Design review of a minibinder against a Rho-GAP domain

The target was the Rho-GAP domain of probable Rho-type GTPase-activating protein 4 from Schizosaccharomyces pombe.

Target sequence: NRLTLLRVPTLIVSCINFIESYGMDFEGLYRKSGATSQMKKIVALLRNEDTVLDPSEDISAVTSVFKQYLRNLPNPIITYDQYFPFITAANCASFQDKLDGFIMVIKSLPPAHAEILQLIIRHLARVAAYSHANRMTSKNLAVVFSPTLIRDPDNSRDVIDMTVKNYSLAFLIDHVHEVF

Starting binder sequence: MKRYKIIARDKDGELFYENFFSSDMTDGELEQIARDFAKENRKGFEDPGIKVVQIELTEEEWENR

The predicted pose of the binder on its target:
Amino acid sequence: NRLTLLRVPTLIVSCINFIESYGMDFEGLYRKSGATSQMKKIVALLRNEDTVLDPSEDISAVTSVFKQYLRNLPNPIITYDQYFPFITAANCASFQDKLDGFIMVIKSLPPAHAEILQLIIRHLARVAAYSHANRMTSKNLAVVFSPTLIRDPDNSRDVIDMTVKNYSLAFLIDHVHEVF
Amino acid sequence: MKRYKIIARDKDGELFYENFFSSDMTDGELEQIARDFAKENRKGFEDPGIKVVQIELTEEEWENR
């Protein structure tokens, strides 16, 4: 939906498009880090909203820039005020209660955050569909992305909730069509 | 509270997880968390090594973590 994407920073769209065009069969996609010099090049190129990244650009630099951008948001994609509602949903025993809780969290996010989250989770679901080649299952991707997408405001709960957050992101990826 | 970094690397040394946190937990409690994380990710990241390291960061460095 093009109207939905108008609220999404162009860096996010550009990174996802590049990765889906050239990186889906890259072994260790999102797990392997790019060199700092290559990341700086990608950041500089993406300052121009019209830039289409050249196919020769380093895949790990692009994924690293994408993750860095998300990590550096002053309010994470799953906003600080939704941290505890998110953990509460994750701890529900029944599948339906868990699903309903995550849907409520998504509805409570600012519209831009909800749109970006949907785009990311749909992207990660497509990446996981290539796990036979890239070796990145939904569970692997969730481990890599949890500190990027979900942060406790004072960091006191991040380690306690680490496992629950990882399983929750995997749940979102695995059930993307039911959650969104 | 003390400040920590948790780091996870796969068998090839690739860093696949890094996070920062503050905690009053004991060394034993933190070690148990690391063991549980390693167990949960044994297959997916090929016997990962997990470390929890107490860190010294300036407030600016902490805010930019």

All structures and binding outcomes here were computed rather than measured, so experiments might show something different.

Round 1. Y17S and F37Y together were predicted to weaken binding greatly. On the binder's second strand, Y17 had rested against target V143, P147 and M162, while F37, in its first helix, had also met M162. The variant could not be placed reliably on the target. Serine probably left this nonpolar patch uncovered, and the added hydroxyl at position 37 may have fitted poorly, but the two effects could not be separated. The starting binder remained the working design.

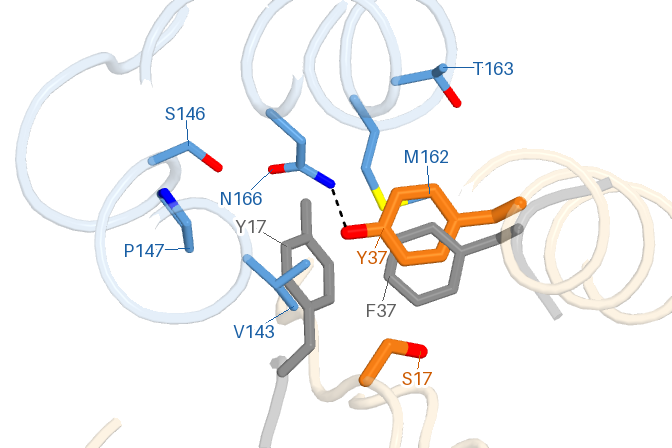
Y17S and F37Y near target V143, P147 and M162, with old side chains in gray, new ones in orange and target residues in blue. Only one of the repeated predictions is pictured each time, with dashes for its possible hydrogen bonds; the text goes by what most predictions agree on, which may be fewer bonds.

Round 2. Applied to this binder, E14G was predicted to be beneficial for binding. The loop glutamate had leaned on target K32, whereas glycine held no lasting contact. However, the backbone of neighboring binder L15 gained a hydrogen bond to target S33, and binder F45 reached target M136, although binder F16 left target V143. A more flexible loop may have settled more easily against the target. E14G entered the working design.

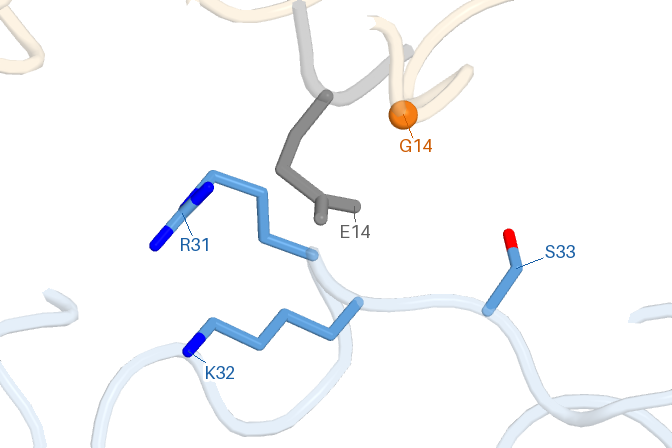
E14G beside target R31, K32 and S33.

Round 3. F20K made the binder far inferior to the working design in predicted binding. F20, on the second strand, had only grazed target N155 and D158, and lysine grazed D158 alone. Binder F37 gained contact with target V143, and binder R65 with target N155, so the contacts did not explain the loss. The phenylalanine may have supported the binder's own fold, and it was retained.

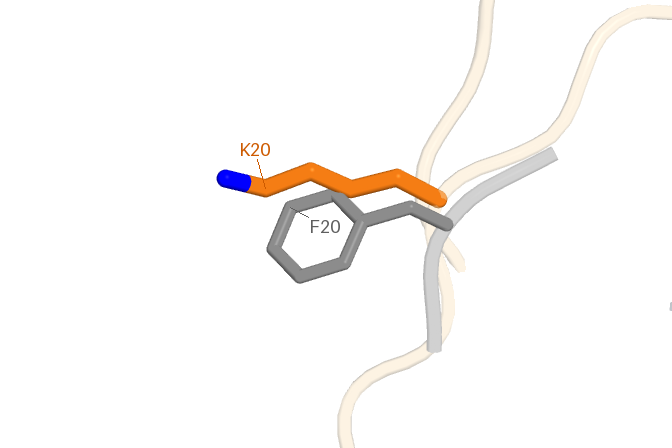
F20K, with no target residue near enough to be drawn.

Round 4. With E18Y, the modelled interaction was severely undermined. E18, also on the second strand, had merely brushed target P147, and the tyrosine variant had no dependable bound arrangement. So faint an original contact offered little explanation for so large an effect. E18 stayed.

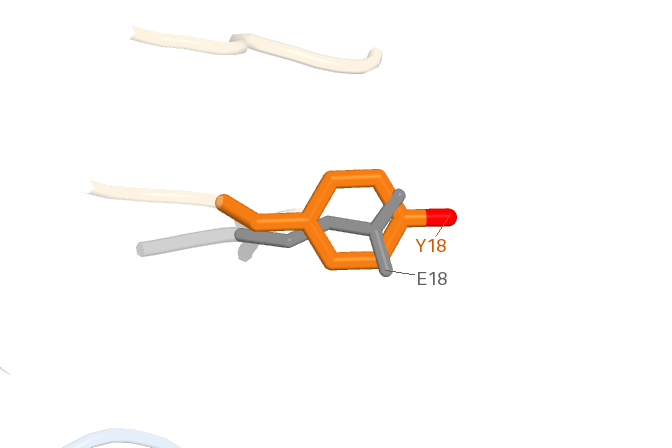
E18Y overlaid on the earlier design's pose, with no target residue close enough to show.

Round 5. Y17F sharply weakened predicted binding. The binder's tyrosine had covered target V143, P147 and M162, and although phenylalanine preserved the ring, the binder's placement became uncertain. Since only the hydroxyl was removed, that group appeared to matter, though no hydrogen bond from it to the target had been identified. The working design kept Y17.

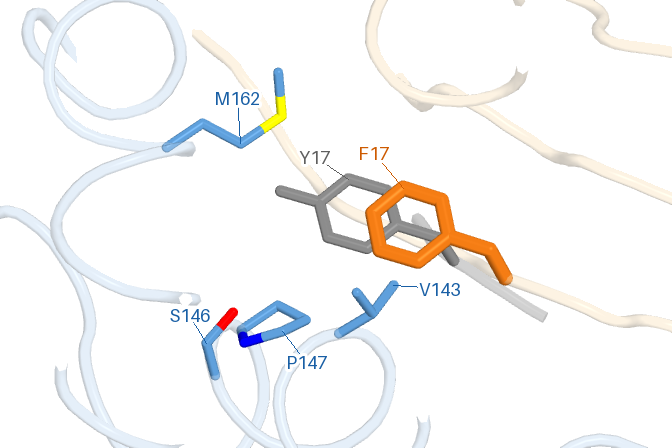
Y17F among target V143, S146, P147 and M162.

Round 6. F45Y was predicted to be highly detrimental to binding. In the binder's first helix, F45 had nestled among target R31, M136, N140 and V143. Tyrosine kept R31 and M136 but traded the others for target G28 and R135, making a backbone hydrogen bond to the latter. Binder F37 and N41 picked up target V143, while binder D10 lost its salt bridge to target R31. The hydroxyl may have pushed the ring out of its preferred seat, and the mutation was dropped.

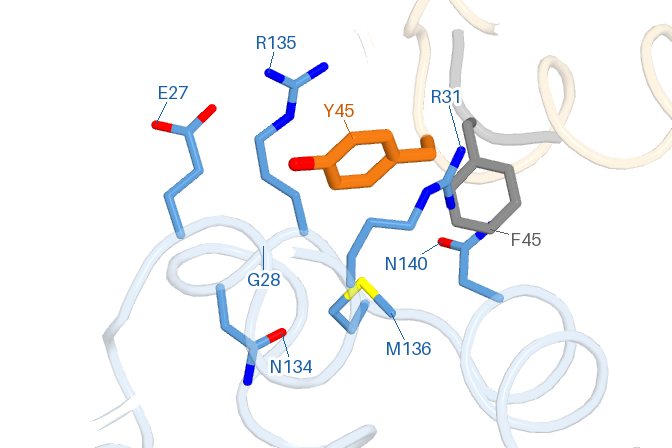
F45Y with target G28, R31, R135, M136 and N140.

Round 7. In terms of computed binding, R65Q left the binder far behind the working design. The binder's terminal arginine had formed a hydrogen bond with target N155, whereas glutamine found no steady partner. The shorter, neutral side chain probably could not sustain that bond, and a new contact between binder N41 and target V143 did not compensate. R65 was kept.

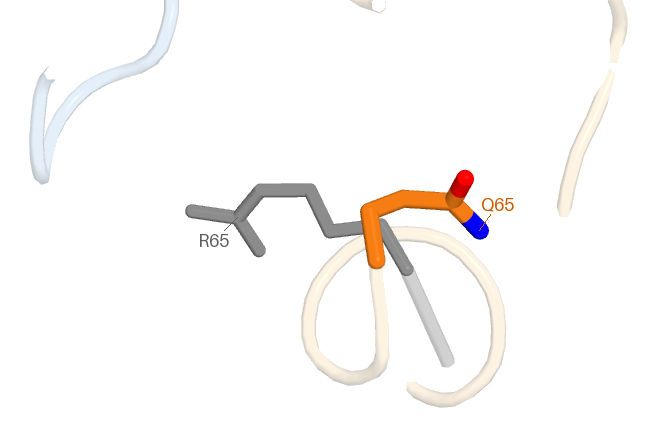
R65Q with the old binder overlaid on the new pose and no target residue within drawing range.

Round 8. Due to Y17H and F37V, the predicted interaction was badly undermined. Both original binder rings had touched target M162, with Y17 also spanning target V143 and P147, and no trustworthy pose emerged without them. A smaller, more polar histidine and a short valine presumably covered this patch less well, though neither could be blamed individually. Both mutations were set aside.

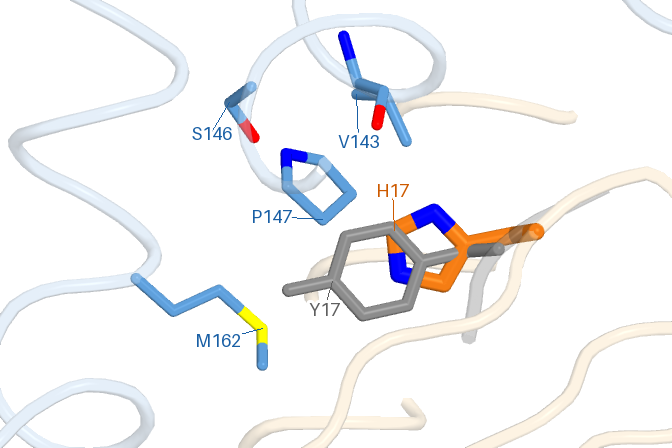
Y17H near target V143, S146, P147 and M162.

Round 9. F45R was predicted to weaken binding greatly. The binder's phenyl ring had lain against target R31, M136, N140 and V143, and the arginine variant could not be positioned with confidence. Arginine would bring a positive charge near target R31 while removing a flat nonpolar surface, either of which could have hurt. F45 remained.

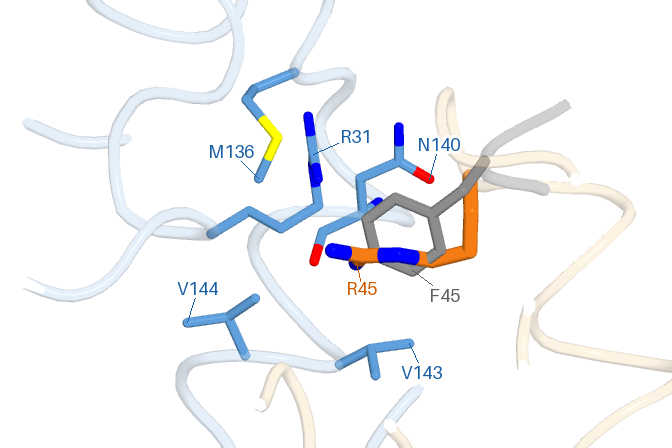
F45R overlaid on the earlier design's pose, with target R31, M136, N140, V143 and V144.

Round 10. Applied to the working design, W62H was predicted to be strongly detrimental. The tryptophan, in the binder's second helix, had pressed against target N155, but histidine made no persistent contact. Elsewhere, binder D10 and L15 gained interactions with target R31, and binder F16 met target N140, while L15 lost its bond to target S33 and binder F45 left target R31 and M136. The large ring may therefore have helped orient the whole binder. W62 was retained.

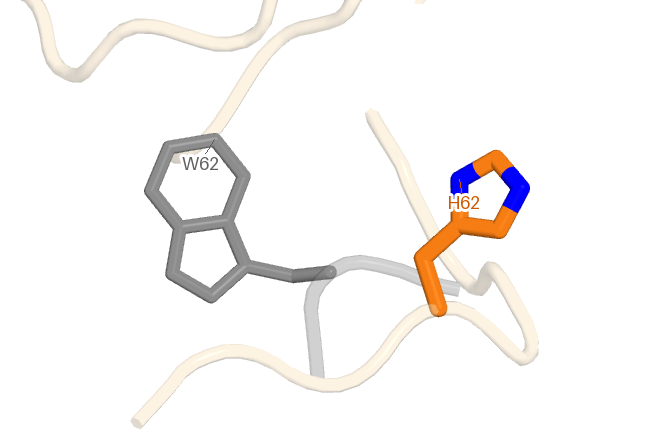
W62H with the old binder superimposed on the new pose and no target residue close enough to draw.

Round 11. S22V made the binder superior to the working design in predicted binding. On the second strand, S22 had shared a main-chain hydrogen bond with target N155. Valine preserved it and added packing against target N155 and S156. Its branched side chain suits a strand, so it may have steadied the backbone as well as offering more surface to this target loop. S22V was carried forward alongside E14G.

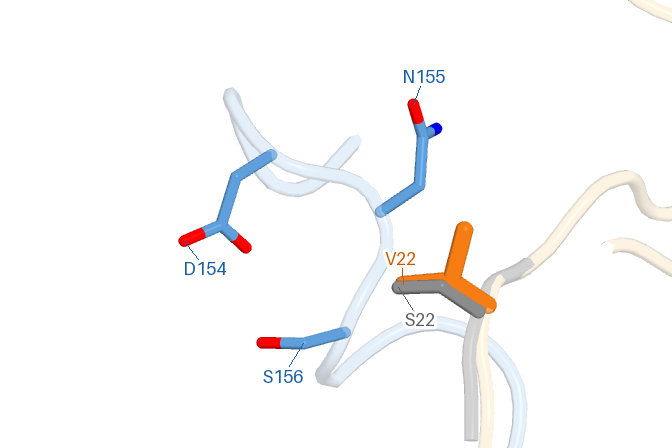
S22V beside target D154, N155 and S156.

Round 12. With F21M, the computed interaction was heavily undermined. F21, on the binder's second strand, had sat against target V159, and the methionine variant yielded no reliable complex. Because methionine is also nonpolar, the result suggested that the ring's shape or rigidity mattered beyond hydrophobicity alone. F21 stayed.

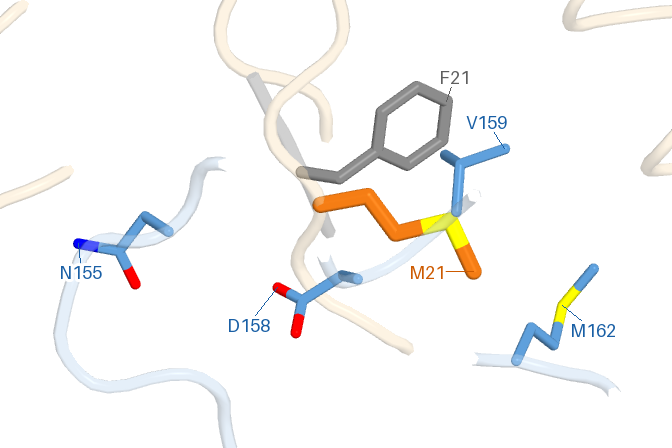
F21M near target N155, D158, V159 and M162.

Round 13. G14N and N19L together strengthened predicted binding. Where the loop glycine had lacked a stable contact, asparagine lay against target K32 and hydrogen-bonded to the backbone of target S33. On the second strand, N19 had bonded to the backbone of target D158, and leucine instead fitted against D158 and target M162, plausibly extending the nonpolar interface. Binder D10 gained packing with target R31, while binder D12 lost a salt bridge to target K32. Neither mutation was tested alone, and both joined the working design.

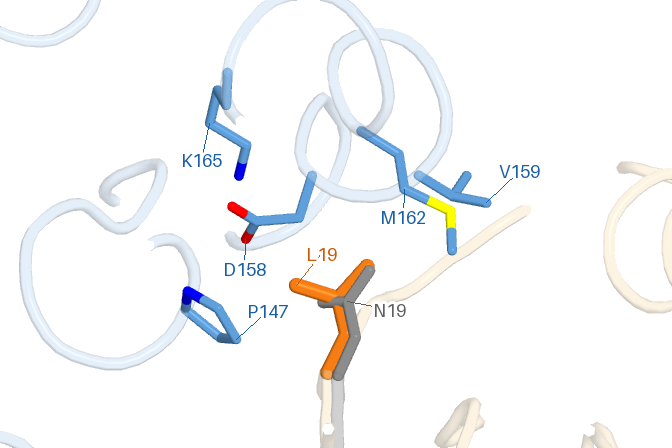
N19L among target P147, D158, V159, M162 and K165.

Round 14. N14D was predicted to be roughly neutral for binding. Aspartate kept the asparagine's contact with target K32 and its hydrogen bond to the target S33 backbone, adding packing with S33 and a salt bridge to K32. Binder D10 and D12 also paired with that lysine. The cost of desolvating and clustering these charges may have offset their attraction. The working design kept N14.

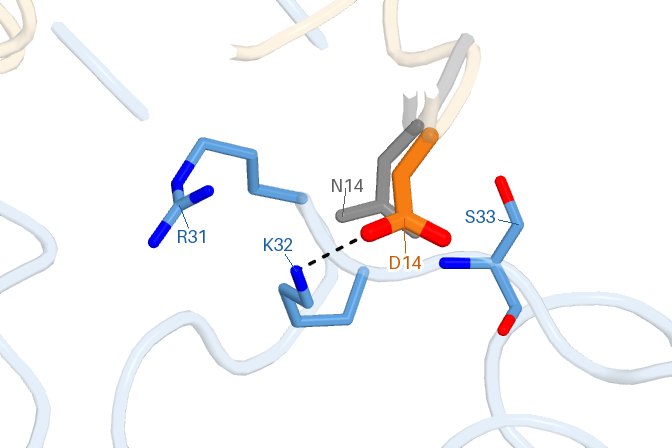
N14D beside target R31, K32 and S33.

Round 15. F45N with R65N left the binder far inferior to the working design in modelled binding. Binder F45 had contacted target R31, M136, N140 and V143, and binder R65 had bonded to target N155, but the variant's placement was too uncertain to assign contacts. Short, polar asparagines probably replaced neither the ring's surface nor the arginine's reach, although their separate effects were unknown. Neither was adopted.

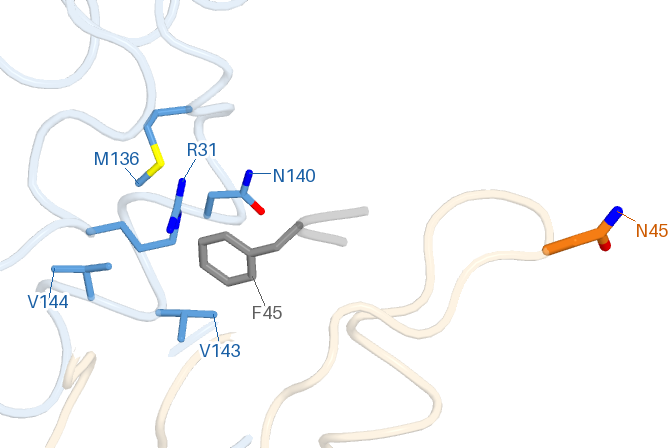
F45N overlaid on the earlier design's pose, with target R31, M136, N140, V143 and V144.

Round 16. Due to E18G, the predicted interaction was severely undermined. Binder E18 had only skimmed target P147, yet no credible pose was found with glycine, and the contacts again gave no explanation. Since tyrosine had also fared badly here, the glutamate may have contributed through its charge or through interactions within the binder. E18 was retained.

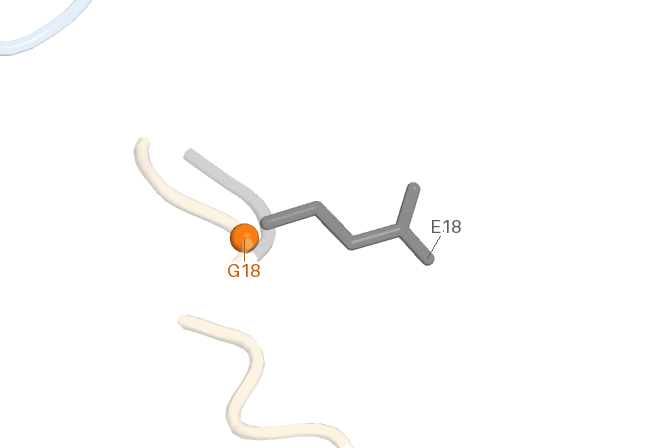
E18G superimposed on the earlier design's pose, with no target residue near enough to show.

The best design overall was the working design from round 13, which differed from the start by E14N, N19L and S22V. Its predicted binding was far better than that of the starting binder, and its interface was modelled with confidence.

Final binder sequence: MKRYKIIARDKDGNLFYELFFVSDMTDGELEQIARDFAKENRKGFEDPGIKVVQIELTEEEWENR

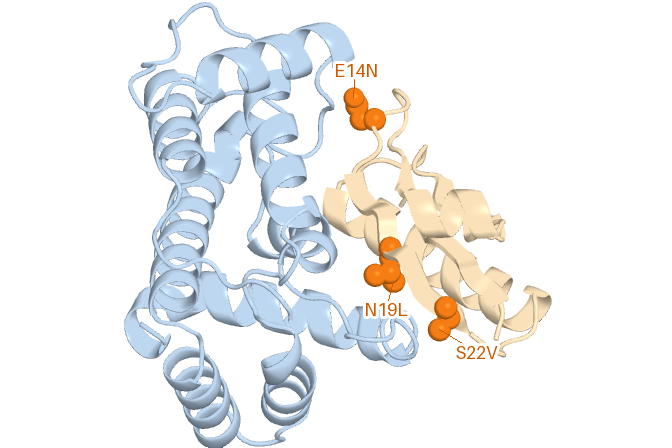
The whole final complex, with the target in pale blue, the binder in pale orange and side chains that differ from the start as orange spheres.

Taken together, the predictions favored a binder that covered the target's nonpolar surface at V143, P147, V159 and M162. The binder's second strand did much of this with tyrosine at 17, leucine at 19 and phenylalanine at 16 and 21, supported by I6, I33 and F37. At binder position 45, facing target R31, M136, N140 and V143, phenylalanine was preferred to every more polar replacement tried.

Around that center, the predictions favored engaging the target's N155 loop with a branched valine at binder position 22, a large tryptophan at 62 and a long arginine at 65. Near target K32 and S33, binder position 14 did better with glycine than glutamate, while asparagine and aspartate served about equally alongside L19. The changes to avoid were shrinking the aromatic side chains, making even mild swaps such as Y17F, F21M or F45Y, and replacing binder E18 or F20 simply because they made little contact. Extra salt bridges to target K32 brought no clear predicted gain.